# Tuning a minibinder against a HEAT repeat protein

An arginine stands on a helix of our target, a HEAT repeat domain-containing protein from Oscillospiraceae. Set among acidic residues, it offers a binder both a positive charge and a long stalk to lean on.

Target sequence: MTEEIIERLEEYLGSEEFEYEAENCMEELDESGEGINAVLPLLRFLERHPMADISMTSAVVRYMEQFYGRGYENILMDSVRRRPTVHTVRMLGRLRNAAIDEGQDGEEFEDVLIDVLSSEAEDEIKDTVRELI

Starting minibinder, 93 residues: QKLEKVALYKVPGMSRAQLEGFLEEAEEELEEEEDEEERENIEEVIEILEEIIEVGEEGTDVAKYISLVEELGKAADKTKSLPSLRYLLSYRQ

In silico complex, binder last:
């Protein structure tokens, strides 16, 4: 199920229909009961396409963010450490902002973002991080 | 027709399954919550979620659906529980 859904995302990536097909894919994934177990495969998909033209309001991002407070944060941080992408650094920036809004310092998320600046990530990704911090 | 249904769910940023999951979560939180004010806040979220699911299922009233999503965001912001719902809705507010 999840592997087939990832194959569909790969197939439609770059097309004008991508976001429409992603909505269908994520609905099927939600109905399948995979829950948070699909977050890692979706992050691996983003890691394979680090600068893909995917909306930050994409169903792919939204599927993963539904697990905020339930384990999503650590899985995301591990993904950014493995391979930063334009999307996952923005998602991590949202976690940092949410922590600050709740009266915390957001240091654990910010530390991961800062490490991207000294990594081998593409300039576009590093520029994205500089905008966030 | 198909595009209309996708458009409705795209506006709130949640699938039918996600909305139903949040409804179940809210009902579970209400069962455990003892503070009367917080219980009232959770009940408001439940009522709005139920109405969103009904309107989204019919799929014909985009303006009402958007209004309910805005109401959901405001109601969720009053709760101390339901952090995932608030987080997901933060793109809208």
């Amino acid at each position: 199920m999840t592997e087939e859904i990832i194959e569909r995302l790969e197939e439609y990536l770059g097309s004008e229909e991508f976001e429409y097909e992603a909505e269908n894919c994520m609905e099927e994934l939600d109905e399948s009961g995979e829950g948070i177990n699909a977050v890692l495969p979706l992050l691996r998909f983003l890691e394979r396409h680090p600068m893909a033209d995917i909306s930050m309001t994409s169903a792919v991002v939204r599927y993963m963010e539904q697990f905020y407070g339930r384990g999503y944060e650590n899985i995301l941080m591990d993904s950014v450490r493995r391979r930063p992408t334009v999307h996952t650094v923005r998602m991590l920036g949202r976690l940092r902002n949410a922590a600050i809004d709740e009266g915390q310092d957001g240091e654990e998320f910010e530390d991961v973002l800062i490490d991207v600046l000294s990594s081998e990530a593409e300039d576009e990704i590093k520029d994205t991080v500089r905008e966030l911090i | 027709q198909k595009l209309e249904k996708v458009a409705l769910y795209k506006v709130p940023g949640m699938s039918r399954a996600q909305l139903e999951g949040f409804l179940e979560e809210a009902e579970e939180e209400l069962e455990e919550e003892e503070d009367e004010e917080e219980r009232e806040n959770i009940e408001e979220v439940i009522e709005i979620l139920e109405e969103i699911i009904e309107v989204g299922e019919e799929g014909t009233d985009v303006a009402k659906y958007i209004s309910l999503v805005e109401e959901l965001g405001k109601a969720a912001d009053k709760t101390k529980s339901l952090p995932s719902l608030r987080y997901l809705l933060s793109y809208r507010q």

All structures and outcomes here are computed predictions, plausible but untested by experiment.

That arginine is Arg62. Initially, the binder's Gly13 makes a backbone hydrogen bond to it, while binder helix 5 lays Tyr87, Leu88 and Tyr91 on the target. Each step modifies the best design so far, and only improvements carry forward.

## Step 1: Y9R, R92K

Problem: What do an arginine in helix 1 and a lysine in the tail achieve?

Solution: Predicted binding is essentially unchanged, so neither stays. Unlike Tyr9, the binder's Arg9 grazes target Glu27, while position 92 still has no lasting partner.

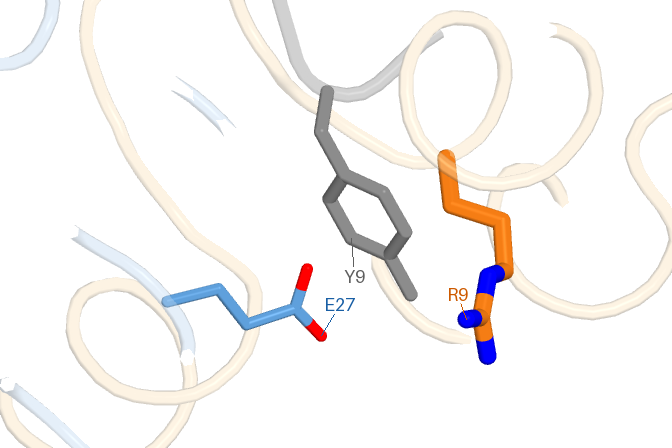
Y9R beside Glu27, with the old side chain gray, the new one orange and target residues blue. Each close-up shows one of several predicted models, with close polar atoms joined by dashes; the text goes by what most predictions agree on, which may be fewer bonds.

## Step 2: Y9R, K10L, E25I, L88M

Problem: What if Y9R comes with changes in helices 1, 2 and 5?

Solution: The set is predicted to boost binding and carries forward. Binder Met88 rests on target Glu65 and Gln66, where leucine met Arg62 and Gln66. Binder Ile25 replaces a salt bridge to target Arg70 with packing, Leu10 gives up lysine's contact with target Glu23, and Arg9 brushes the surface. No single change can claim the credit.

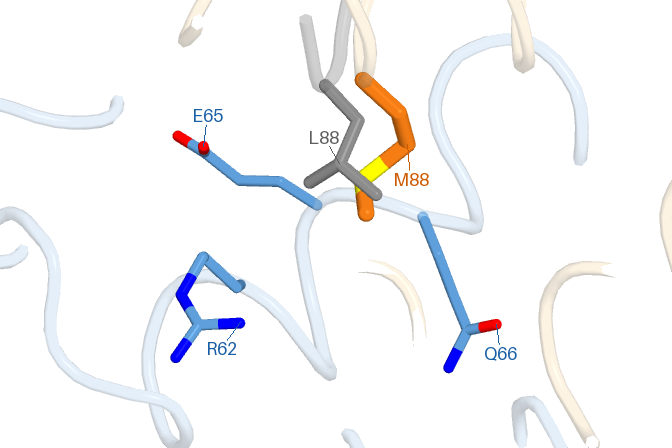
L88M with target Arg62, Glu65 and Gln66.

## Step 3: M88L

Problem: Does restoring leucine alone in helix 5 matter?

Solution: Yes, it is predicted to diminish binding. Binder Leu88 touches target Arg62 as well as Glu65 and Gln66, but binder Tyr91 loses Arg62. Flexible, unbranched methionine may accommodate its neighbours better.

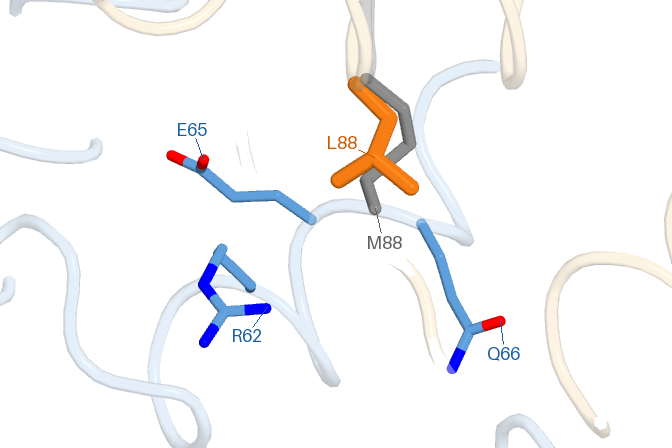
M88L with target Arg62, Glu65 and Gln66.

## Step 4: F22L, S84P, Y87H, Y91K

Problem: What follows from replacing three aromatics and adding a proline to helix 5?

Solution: Predicted binding diminishes sharply, and the binder cannot be placed reliably. Its Tyr87 had nestled among target Glu65, Tyr68, Arg94, Leu95 and Ala98, and its Ser84 had hydrogen bonded to Tyr68's backbone. A smaller ring may underfill that site, and proline cannot donate the bond, but these effects are not separated.

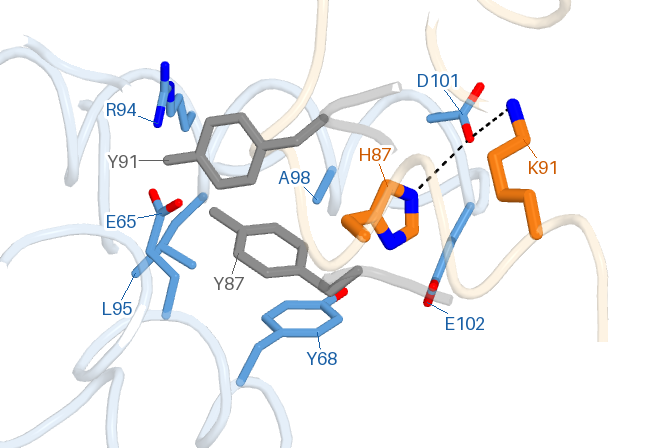
Y87H and Y91K with target residues including Glu65, Tyr68 and Arg94.

## Step 5: I25D, M88Q

Problem: How do polar side chains fare at these helix 2 and helix 5 positions?

Solution: They are predicted to diminish binding. Binder Asp25 forms a salt bridge with target Arg70, and binder Gln88 hydrogen bonds to target Arg62's backbone. Both replace packing, and the new bonds may not repay the cost of shedding water.

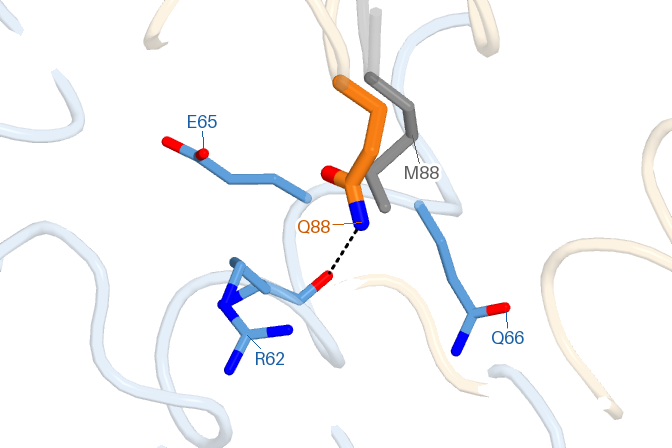
M88Q with target Arg62, Glu65 and Gln66.

## Step 6: V11G, R92K

Problem: What happens when R92K is paired with glycine in helix 1?

Solution: A boost in binding is predicted, and both changes stay. Neither position holds the target before or after, so contacts do not explain the gain.

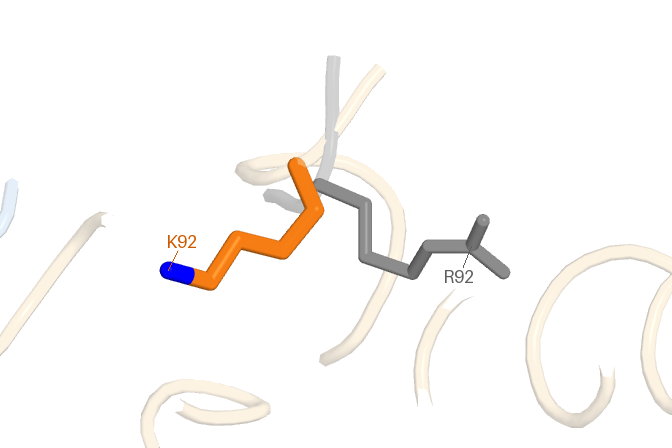
R92K, with no target residue near enough to draw.

## Step 7: L3P, A17S, Y87R, Y91V

Problem: Can arginine and valine replace the helix 5 tyrosines, alongside changes near the N-terminus and in helix 2?

Solution: This combination is predicted to diminish binding greatly, leaving no trustworthy arrangement. Both binder tyrosines had leaned on target Arg94. An arginine might repel it and valine has little reach, though the other changes may contribute.

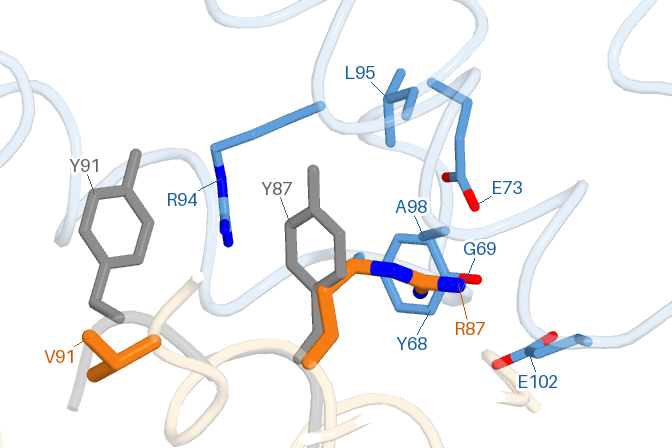
Y87R and Y91V laid onto the earlier pose, with target residues including Tyr68, Arg94 and Ala98.

## Step 8: R9Y, G11V, I25E, M88L

Problem: What if four positions return to their starting residues?

Solution: Modelled binding diminishes steeply. Binder Glu25 recovers its salt bridge with target Arg70, while binder Leu88 lacks methionine's contact with target Arg62. Step 3 suggests that M88L accounts for part of the loss.

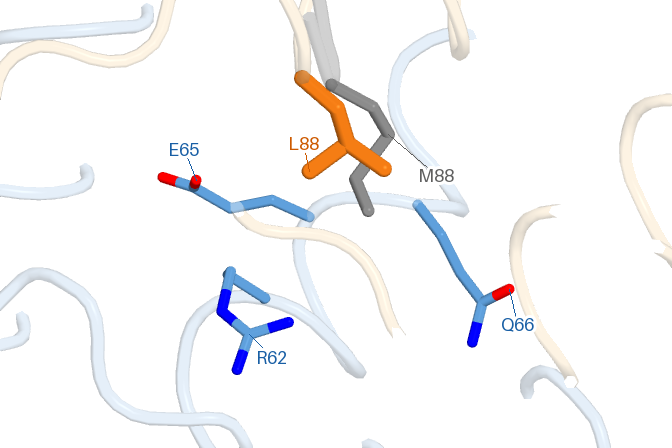
The M88L reversion beside target Arg62, Glu65 and Gln66.

## Step 9: Q18H

Problem: How does histidine compare with glutamine in helix 2?

Solution: It is predicted to diminish binding substantially. Yet binder His18 keeps the packing on target Gln66 and adds hydrogen bonds to Gln66 and Asp30. The contacts leave this unexplained, although a rigid ring may fit less comfortably.

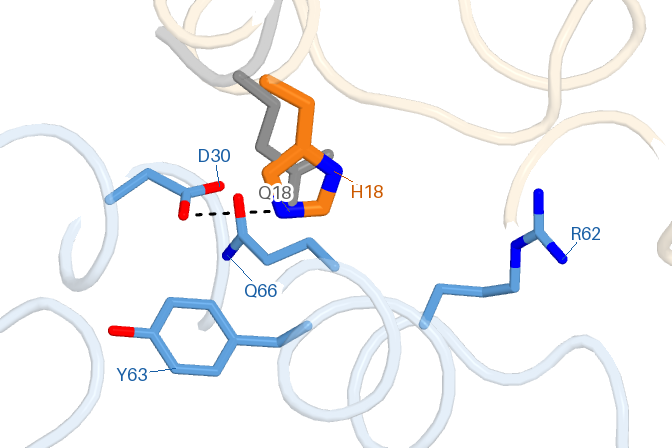
Q18H among target Asp30, Arg62, Tyr63 and Gln66.

## Step 10: S90T

Problem: What does an extra methyl group in helix 5 do?

Solution: It is predicted to boost binding strongly and is kept. Binder Ser90 skimmed target Arg94, whereas Thr90 has no steady partner. Next door, binder Tyr91 trades contacts with target Met56 and Thr57 for packing on Ala98 and a backbone hydrogen bond to Arg62. Binder Gln18 also gains a bond to Arg62's backbone. The benefit is probably indirect, through reseating the helix.

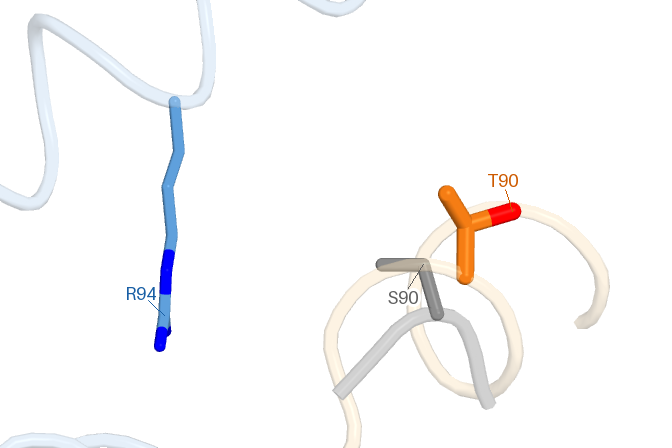
S90T near target Arg94.

## Step 11: G13D

Problem: Does aspartate suit the loop after helix 1?

Solution: The change is predicted to diminish binding. Binder Asp13 retains the backbone bond to target Arg62 and adds packing and a salt bridge, but binder Lys5 loses its bridge to target Glu27. The loop may need glycine's freedom to position helix 1.

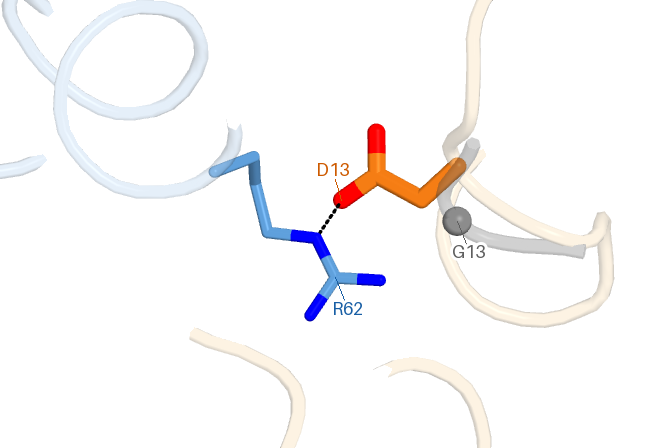
G13D beside target Arg62.

## Step 12: G13Y

Problem: What about tyrosine in the same place?

Solution: Here predicted binding diminishes markedly. The backbone bond to target Arg62 survives, but binder Lys5 and Arg9 lose their salt bridges to target Glu27 and Glu23. Again, a side chain here seems to disturb helix 1.

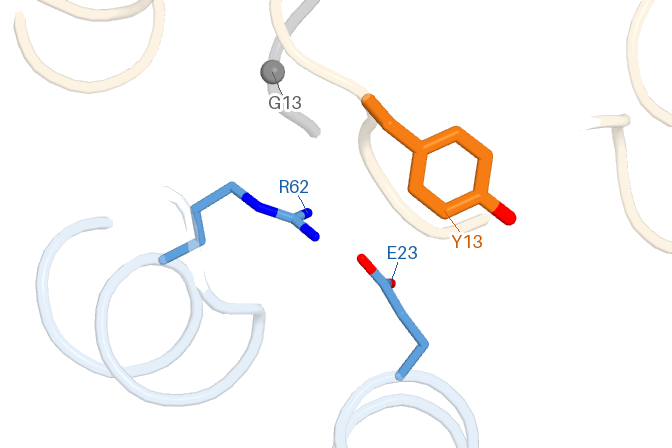
G13Y with target Glu23 and Arg62.

## Step 13: R9Q, G13A, S15M, K92P

Problem: How does glutamine in helix 1 combine with three loop changes?

Solution: Together they are predicted to diminish binding severely, with no dependable pose. Binder Arg9 had by now paired with target Glu23 and bonded to target Thr57's backbone. Losing its charge is one plausible cause, and losing the loop glycine is another.

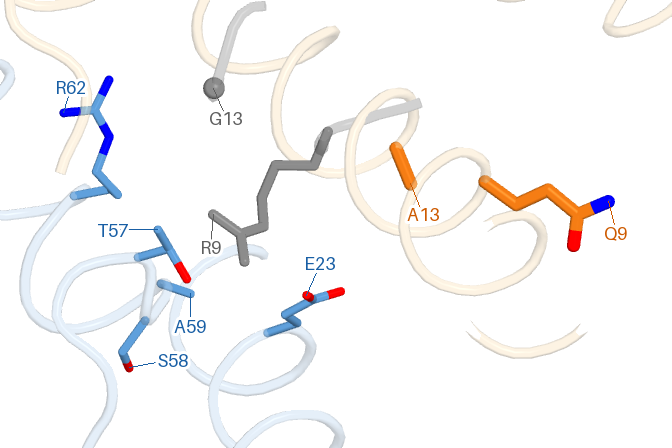
R9Q and G13A laid onto the earlier pose, with target residues including Glu23, Thr57 and Arg62.

## Step 14: Q18Y, M88W

Problem: What do large aromatics bring to helices 2 and 5?

Solution: Binding is predicted to diminish greatly, and the docking becomes uncertain. Binder Gln18 and Met88 both met target Arg62 and Gln66, so two bulky rings may crowd one patch.

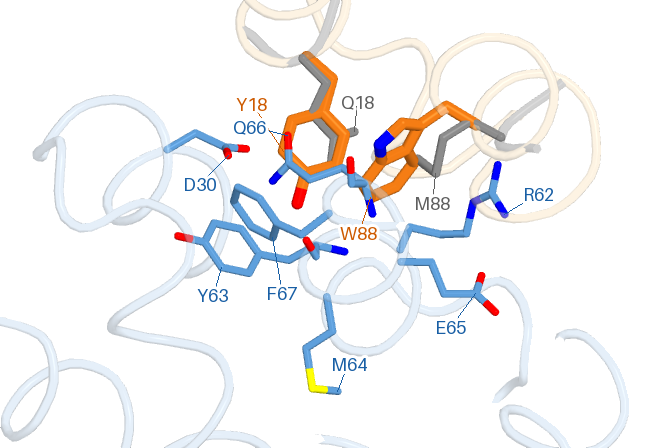
M88W and Q18Y laid onto the earlier pose, with target residues including Arg62, Glu65 and Gln66.

## Step 15: R9D, Q18N, F22L, P83D

Problem: What comes of aspartates in helices 1 and 5, plus smaller residues in helix 2?

Solution: Expected binding diminishes sharply, and no convincing complex emerges. Binder Asp9 could repel target Glu23, arginine's former partner, while trimming binder Gln18 and Phe22 may uncover target Gln66.

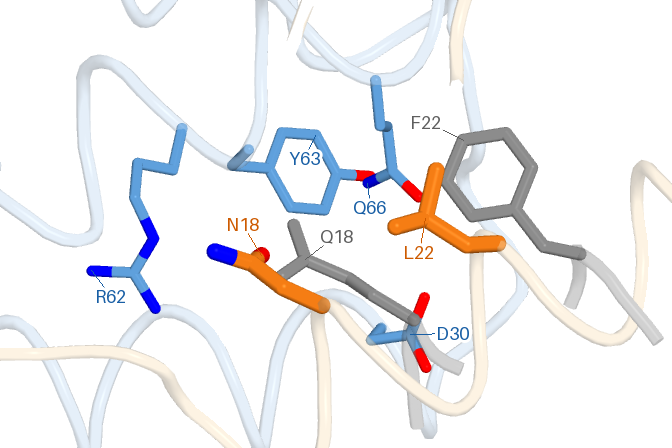
Q18N and F22L with target Asp30, Arg62, Tyr63 and Gln66.

## Step 16: K5R, I25G

Problem: How do arginine in helix 1 and glycine in helix 2 perform?

Solution: The pair is predicted to diminish binding. Binder Lys5 engaged target Asn24 and Glu27, whereas its replacement lies against target Tyr20. Binder Gly25 loses isoleucine's contact with target Arg70 and may loosen its helix. Either change could be responsible.

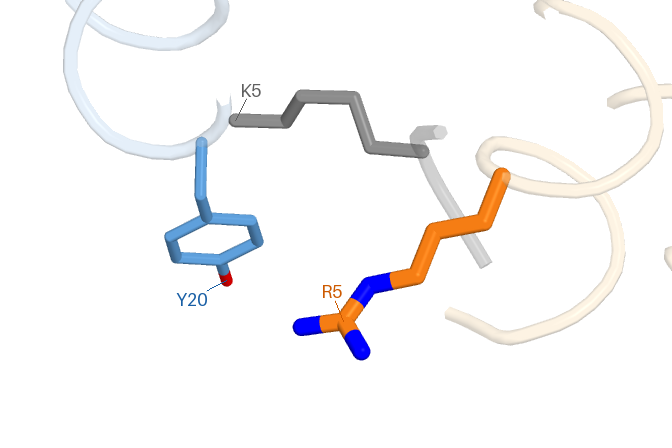
K5R near target Tyr20, with the old binder laid onto the new pose.

## The design with Y9R, K10L, V11G, E25I, L88M, S90T and R92K

The best design emerges at step 10, and its accumulated changes are predicted to boost binding greatly over the start, with a confidently modelled interface.

Final sequence: QKLEKVALRLGPGMSRAQLEGFLEIAEEELEEEEDEEERENIEEVIEILEEIIEVGEEGTDVAKYISLVEELGKAADKTKSLPSLRYMLTYKQ

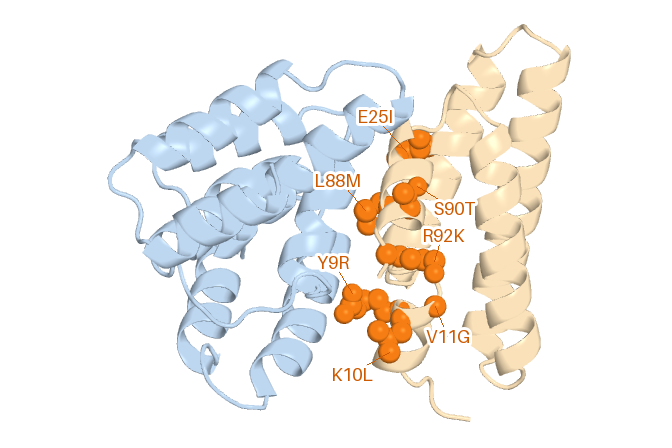
The final complex, with the target pale blue, the binder pale orange and side chains that differ from the start as orange spheres.

## What this target wants

The predictions favor a binder whose helix 5 supplies broad packing. Its Tyr87 sits among target Glu65, Tyr68, Arg94, Leu95 and Ala98, its Tyr91 against Arg94 and Ala98, and its Ser84 bonds to Tyr68's backbone, though these three are only ever changed in groups. Single changes support the binder's flexible Met88 over target Arg62, Glu65 and Gln66, along with binder Thr90, Gln18 and Gly13.

Around that core, the favored design pairs positive binder Lys5 and Arg9 with target Glu27 and Glu23, and rests nonpolar binder Phe22 and Ile25 on target Gln66 and Arg70.

The predictions argue against side chains at binder position 13, rings at 18 and replacing both helix 5 tyrosines. They also caution against chasing polar bonds for their own sake, since several variants gain a hydrogen bond or salt bridge while their predicted binding falls.